Target, a type 11 methyltransferase from Clostridia: MGKQEEIKFFNDQAKVWDNKITQEHIKVAKDFISEYNIGANNAVLDVGAGTGIIYTIIDNKNLTDYVGIDIAENMVKEFRKKHPEADIRCDDFELECQLEKAFDFVIIFDGIPHFRNLSKLFENAYNNLNKNGKFIIVHSKTRKEFKANQEKNGYNSEKSLIPTDAELIYHSKEKSFTNIIVEDDRYFKFVCEKN

Starting binder, an 87-residue miniprotein: MSVEKELDIYLEKLKKLEEANGGELISEEEHKAFLKEAKKLFKEGKAKAKTEEELKKLKKKYHEVKMFIAVMYDMDFGFDPDDDDDD

Co-folded model of the target and the binder:
């Protein structure tokens, strides 16, 4: 099943998506947002924004700017219904994606398994960051928990859908990111910095 | 008499169930039961498949059903382009 079928699947799920968000998803999001003071007087690019879990948490933090991007148009529609004033765009962040503004944070929350071209992803993240900005990839599960969930669903592939440390580090260094952090204890987190 | 017909019917039943419950996550017991039924229907279709084209259509529908059940249980799912069905 290809990229277009995956987009159709998200489009079909969009109206019920918010009812699938658990307190653990919210807790993980709040934890890393608090750790980096995301949204507090800074600009945020929310990649794979979906129906707006990150925006809902940060919209009261005196943002200097917010842009959400999701490839699924019905996710964007549901986002706009809840947050009609927010800048949410239907776009493919794995294609050429140069926004007219730069950000202090580029975030992927619970979306990394759906990106197929890591080289382009890291390039776009780098090109849209301010100096000293951070690219932050978080998954609300550890790699072990995600793999166990995949196996419960009958996915027996040896390939992890959360990229390996080596893959993430390689692509970050290839695009000149520095100050790389990888943590996988309570949840998966990868952070790198544009200097 | 398409080999994937029963999986098609099952997928529509699952979609109606999710619509009726507003997309709230299913229990672990429901998750196991839904996957067991999907696998049963897949095996029945596989026993009827006579061509490679029929087998491909069956496998595609089976993956679609498994993916739908996965998202009913947890919003965290993914395609594995290298995933082949058991047997």
């Amino acid at each position: 099943m290809g990229k277009q079928e995956e987009i159709k699947f998200f489009n079909d799920q969009a109206k019920v998506w918010d009812n699938k968000i658990t307190q653990e998803h919210i807790k993980v999001a709040k934890d890393f947002i608090s750790e980096y003071n995301i949204g507090a007087n800074n600009a945020v690019l929310d990649v794979g924004a979906g129906t707006g879990i990150i925006y809902t948490i940060i919209d009261n933090k005196n943002l200097t700017d917010y842009v959400g991007i999701d490839i699924a148009e019905n996710m964007v529609k549901e986002f706009r219904k809840k947050h009609p004033e927010a800048d949410i765009r239907c776009d493919d962040f794995e294609l050429e994606c140069q926004l007219e503004k730069a950000f202090d944070f580029v975030i992927i929350f619970d979306g990394i398994p759906h990106f197929r071209n890591l080289s382009k992803l890291f390039e776009n993240a780098y090109n849209n960051l301010n100096k000293n900005g951070k690219f932050i990839i978080v998954h609300s599960k550890t790699r072990k928990e995600f793999k166990a969930n995949q196996e419960k669903n009958g996915y027996n592939s040896e390939k992890s859908l959360i990229p390996t440390d080596a893959e993430l580090i390689y692509h970050s260094k290839e695009k000149s990111f520095t100050n790389i952090i990888v943590e996988d204890d309570r949840y998966f987190k990868f952070v790198c910095e544009k200097n | 008499m398409s080999v994937e017909k029963e999986l098609d019917i099952y997928l529509e039943k699952l979609k109606k169930l999710e619509e009726a419950n507003g997309g709230e996550l299913i229990s672990e017991e429901e998750h196991k039961a839904f996957l067991k039924e999907a696998k049963k229907l897949f095996k029945e279709g596989k026993a009827k498949a006579k061509t490679e084209e029929e087998l491909k259509k069956l496998k595609k529908k089976y993956h679609e059903v498994k993916m739908f059940i996965a998202v009913m249980y947890d919003m965290d799912f993914g395609f594995d382009p290298d995933d082949d069905d058991d047997d």

The site on the target combined an aromatic patch (Phe9, Phe10, Trp17) with a polar border that included Gln13, Lys20, Lys141 and Asn153. The binder met it with three helices, the loop after helix 1 and a tail following helix 3. All structures and binding changes described here were computed, not measured.

The predicted interaction between the target and the M75L mutant benefited. In the binder's tail, leucine touched the same target residues as methionine had: Trp17, Lys20, Ile21 and His25. Its less flexible side chain may have filled this space more economically. The mutant became the template, the design on which further edits were made.

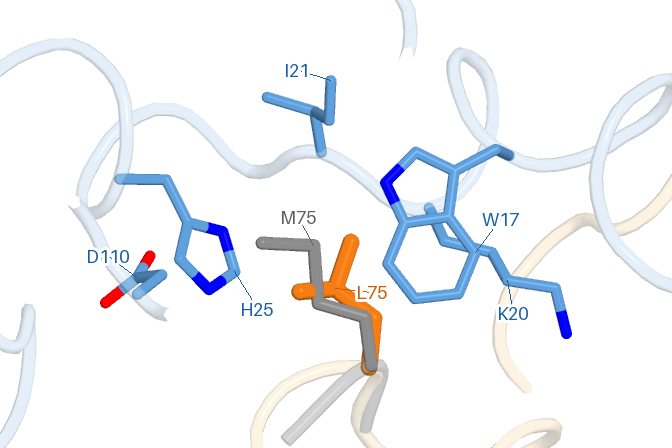
M75L with target Trp17, Lys20, Ile21 and His25, showing the old side chain in gray, the new in orange and the target's residues in blue. In every panel, a dashed line is a polar contact in that particular model; the text goes by what most predictions agree on, which may be fewer bonds.

The modelled effect of M67F+L75P on binding was negative. On binder helix 3, Phe67 lay against the target's Phe9, whereas the template's methionine had met Tyr155. Pro75 no longer reached the target's Ile21. Proline also restricts the backbone, which may have disturbed the tail, but either edit could have been responsible.

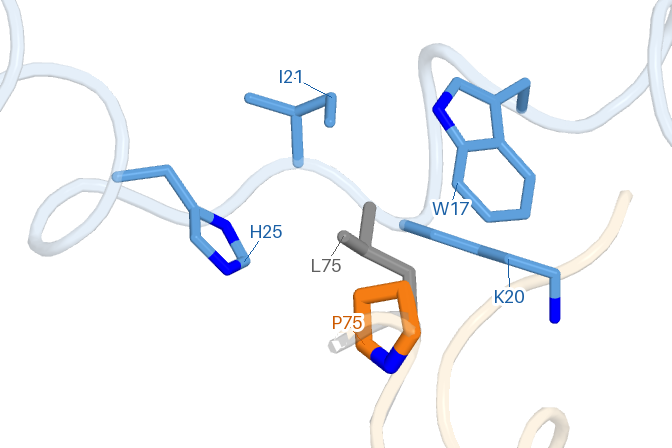
L75P with target Trp17, Lys20, Ile21 and His25.

E18Q+K60F was expected to improve binding. On binder helix 1, Gln18 kept the hydrogen bond to the target's Gln13, replaced a salt bridge to Lys20 with a hydrogen bond, and added contact with Val16. On helix 3, Phe60 gave up a salt bridge to the target's Glu5 and only grazed it. Neither salt bridge was evidently essential, perhaps because exposed charges are already well solvated. Both edits entered the template.

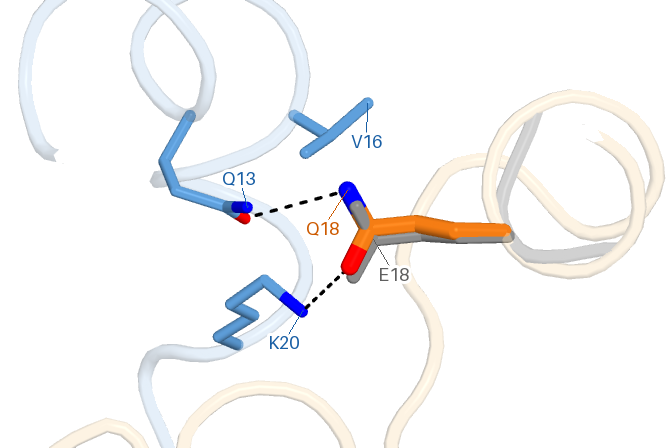
E18Q with target Gln13, Val16 and Lys20.

Relative to the template, G23W was likely to be highly detrimental to binding. Gly23, in the loop after binder helix 1, had made a backbone hydrogen bond to the target's Lys20. With tryptophan there, the complex could not be modelled reliably, so the cause remained uncertain.

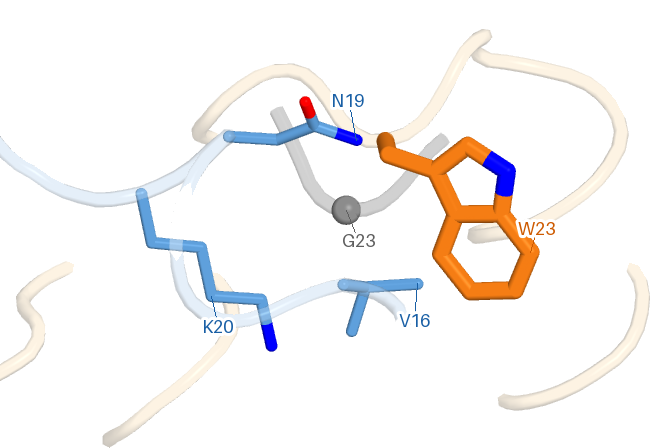
G23W with target Val16, Asn19 and Lys20.

Introducing G23H greatly decreased the predicted affinity. Histidine rested on the target's Val16 and Asn19, but the backbone bond to Lys20 disappeared. So did the bonds from binder Gly22 to target Asn19 and from binder Gln18 to target Lys20. Together with G23W, this suggested that the loop needed glycine's small size or backbone freedom.

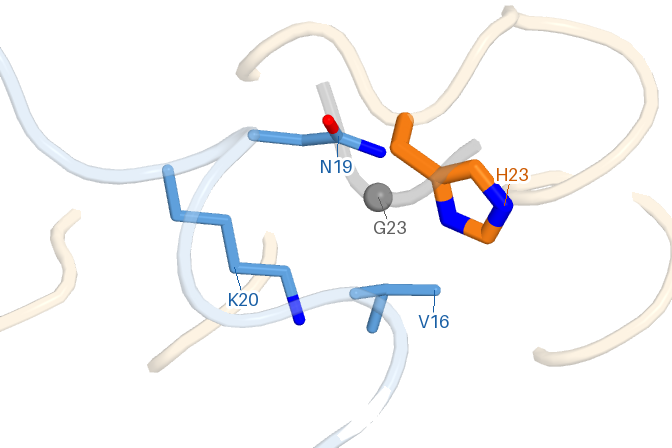
G23H with target Val16, Asn19 and Lys20.

The computed interaction with the F68L+A70S mutant suffered. Both edits lay on binder helix 3. Leu68, like the phenylalanine before it, only brushed the target's Phe9 and Gln13, while Ser70 added a hydrogen bond to its Asn153. However, binder Val71 and Gly78 lost backbone bonds to target Lys20 and Gln150, respectively, which may have outweighed the gain.

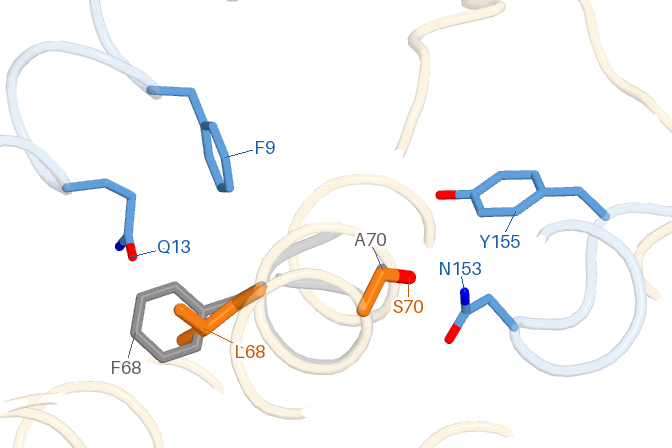
F68L+A70S with target Phe9, Gln13, Asn153 and Tyr155.

The predicted effect of Q18L+L35Q was strongly negative. Leu18 still touched the target's Val16 but could not hydrogen-bond to Gln13 or Lys20. On binder helix 2, Gln35 gained a bond to the backbone of target Lys152. Losing the polar group at position 18 was a plausible cause, although the helix 2 edit may have contributed.

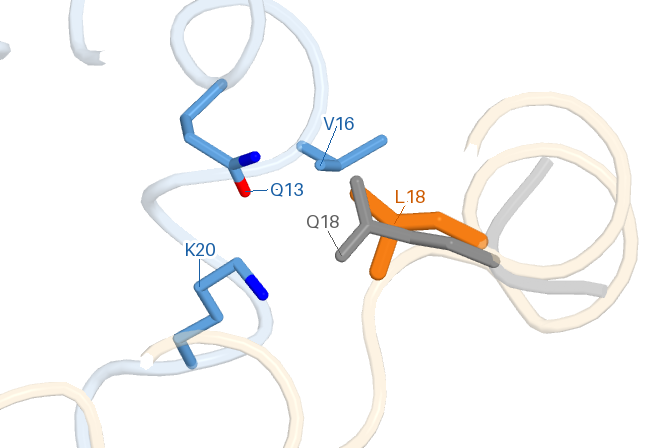
Q18L with target Gln13, Val16 and Lys20.

E28T+D74E was expected to weaken binding considerably. On binder helix 2, Thr28 lost glutamate's marginal contact with the target's Lys152. In the tail, Glu74 kept the salt bridge to target Lys141 but no longer touched Asn149, and binder Asp76 and Phe77 lost backbone bonds. The longer acid may have displaced the tail while preserving the charge pair.

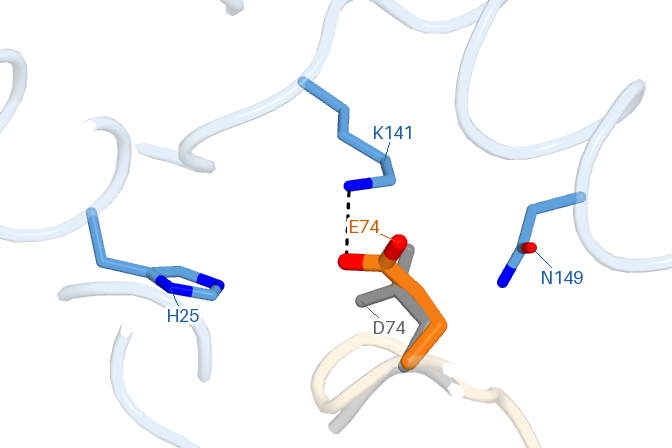
D74E with target His25, Lys141 and Asn149.

A70V+F77H was likely to be very harmful to binding. In the template, binder Ala70 had sat against the target's Asn153, and binder Phe77 against its Phe9 and Phe10. No trustworthy arrangement emerged for the mutant. Valine is less suited to a helix and histidine is more polar than phenylalanine, but neither explanation could be confirmed.

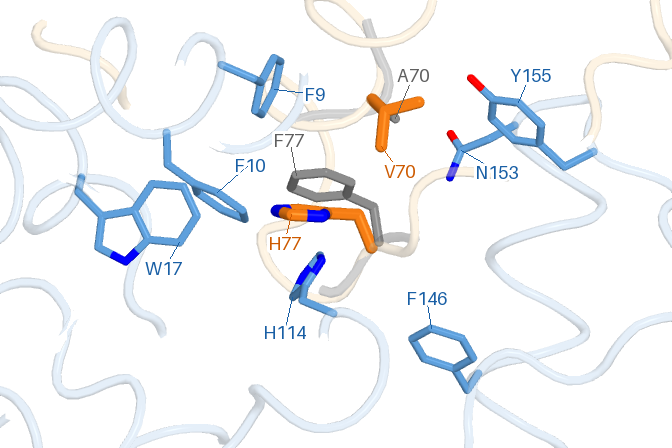
A70V+F77H with target Phe9, Phe10, His114 and Asn153.

Introducing L25Y+F77T sharply lowered the modelled affinity. In the loop after binder helix 1, Tyr25 kept contact with the target's Lys20 and added a bond to its backbone. Thr77 still touched target Phe9 and Phe10 and bonded to His114, but offered far less nonpolar surface. Both mutants at position 77 were consistent with a need for a large hydrophobic ring, though each carried a second edit.

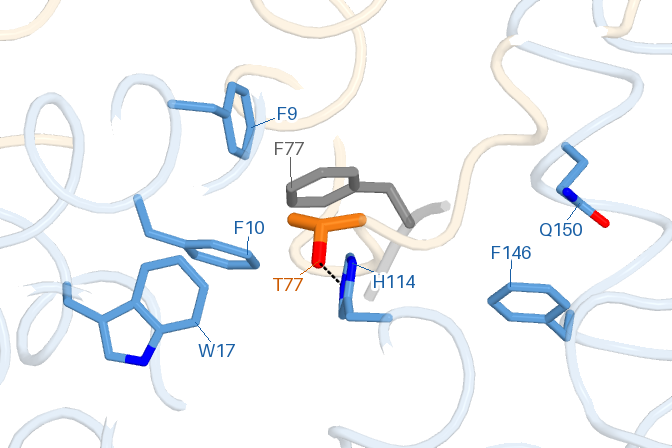
F77T with target Phe9, Phe10, Trp17 and His114.

The predicted interaction with the D76Y mutant suffered badly. In the binder's tail, Asp76 had formed a salt bridge with the target's Lys141, hydrogen-bonded to His139, touched Phe146 and made a backbone bond to Asn149. Tyrosine lost all of these and lay against target His25 and Asp110 instead. The network was apparently worth more than relief from the like charge of Asp110.

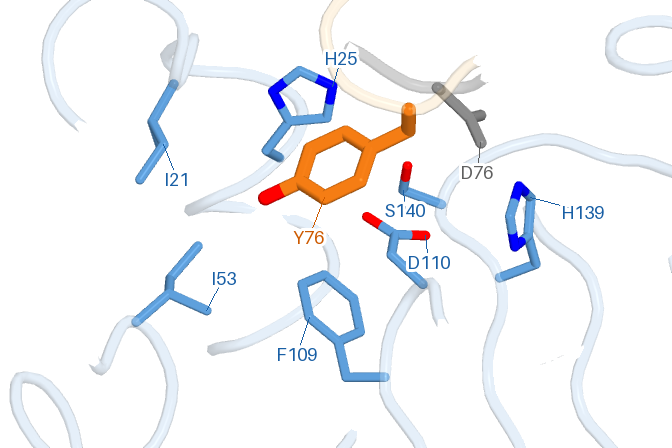
D76Y with target His25, Asp110 and His139.

The computed effect of M72I+D80L was markedly negative. At position 72 on binder helix 3, both side chains only skimmed the target's Lys20. In the tail, Leu80 left target Tyr155 and hardly reached Met1 and Leu161. Binder Gln18 and Gly23 also lost their bonds to target Lys20, suggesting a wider shift that could not be assigned to either edit.

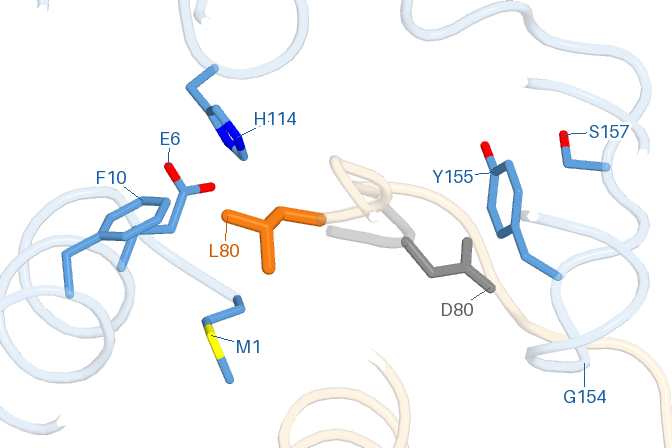
D80L with target Met1, Tyr155 and Ser157.

L25V+F60M was expected to weaken binding substantially. The binder's Val25 still touched the target's Lys20, while Met60 made no lasting contact in place of phenylalanine's light one with Glu5. Binder Val71 lost its backbone bond to target Lys20, but these modest changes did not explain so large a penalty.

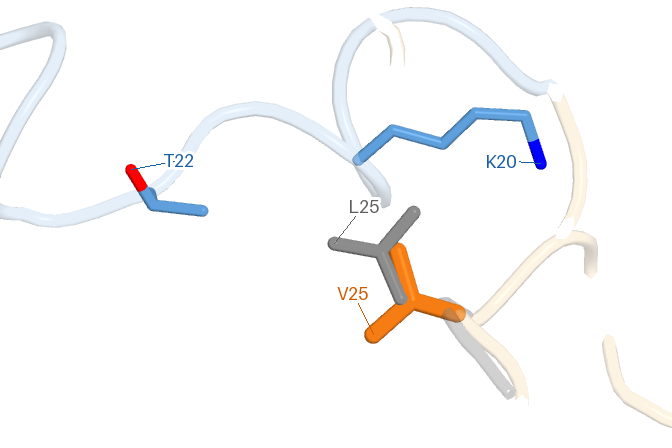
L25V with target Lys20 and Thr22.

Relative to the template, L75I+D83Y was likely to be highly beneficial for binding. Ile75 kept the target's Trp17, Lys20 and His25 but released Ile21, so losing that contact had probably not been the trouble with proline. Farther along the tail, Tyr83 grazed target Met1, where aspartate had held no steady contact. Binder Asp76 switched its hydrogen bond from target His139 to His25, and binder Asp80 gained one to the backbone of target Asn156. Isoleucine's branching may have reseated the tail, or one fewer negative charge may have helped. Both edits were carried into the template.

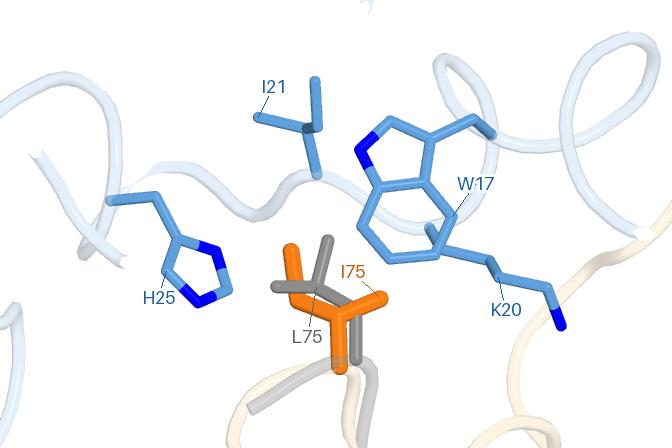
L75I with target Trp17, Lys20, Ile21 and His25.

Introducing G22V+H31T greatly decreased the predicted affinity. Binder Gly22 had made a backbone bond to the target's Asn19, while His31 on helix 2 had touched target Lys152 and bonded to Asn153. The mutant's placement was too uncertain to interpret. Valine may have strained the loop, or threonine may have been too short.

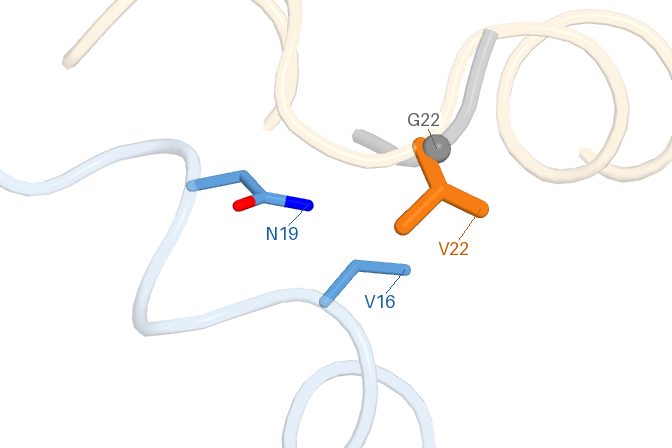
G22V with target Val16 and Asn19, the mutant being overlaid on the template's pose.

The modelled interaction with the D76E+F79L mutant suffered severely. Glu76 kept the salt bridge to the target's Lys141 but lost the backbone bond to Asn149 and traded His25 for His139. Binder Phe79 had covered target Met1, Glu6, Phe9, Phe10 and His114. Leucine kept only His114 of these and moved toward Pro113 and Leu161. Leaving the aromatic patch was probably costly, although the longer acid could also have shifted the tail.

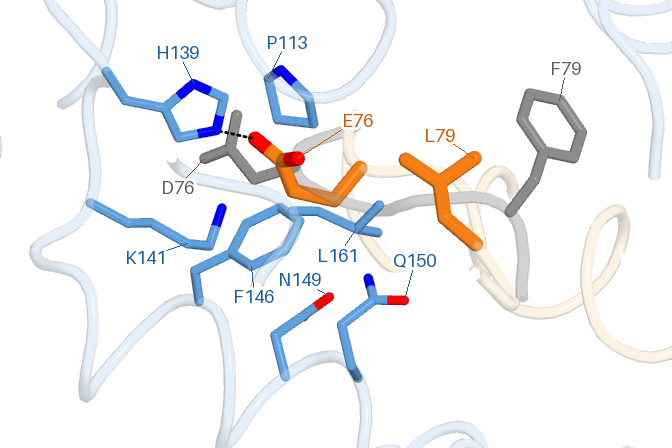
D76E+F79L with target Pro113, His139, Lys141 and Leu161.

The best design carried E18Q+K60F+M75I+D83Y. It had a confidently modelled interface and was predicted to bind far better than the starting binder.

Final binder: MSVEKELDIYLEKLKKLQEANGGELISEEEHKAFLKEAKKLFKEGKAKAKTEEELKKLKFKYHEVKMFIAVMYDIDFGFDPDYDDDD

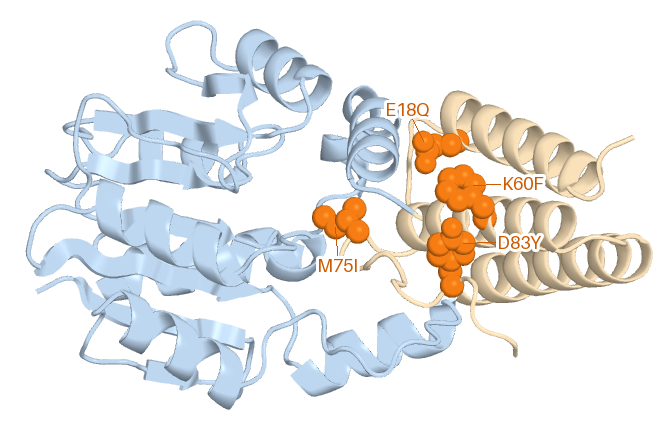
The final complex, with the target in pale blue, the binder in pale orange and the side chains that differ from the start as orange spheres.

For this target, the predictions favored a binder that covered the aromatic patch and matched its polar border closely. In the binder, that meant phenylalanines at 77 and 79 against target Phe9 and Phe10, with Val71 and a branched aliphatic residue at 75 against Trp17. Short acids at binder positions 74 and 76 paired with target Lys141, glutamine at 18 bonded to Gln13 and Lys20, and glycines at 22 and 23 let the backbone meet Asn19 and Lys20. The predictions most clearly disfavored bulk at 23 and tyrosine at 76. On the weaker evidence of paired edits, they also argued against longer acids at 74 and 76, smaller or polar replacements for the tail's phenylalanines, proline at 75 and leucine at 18.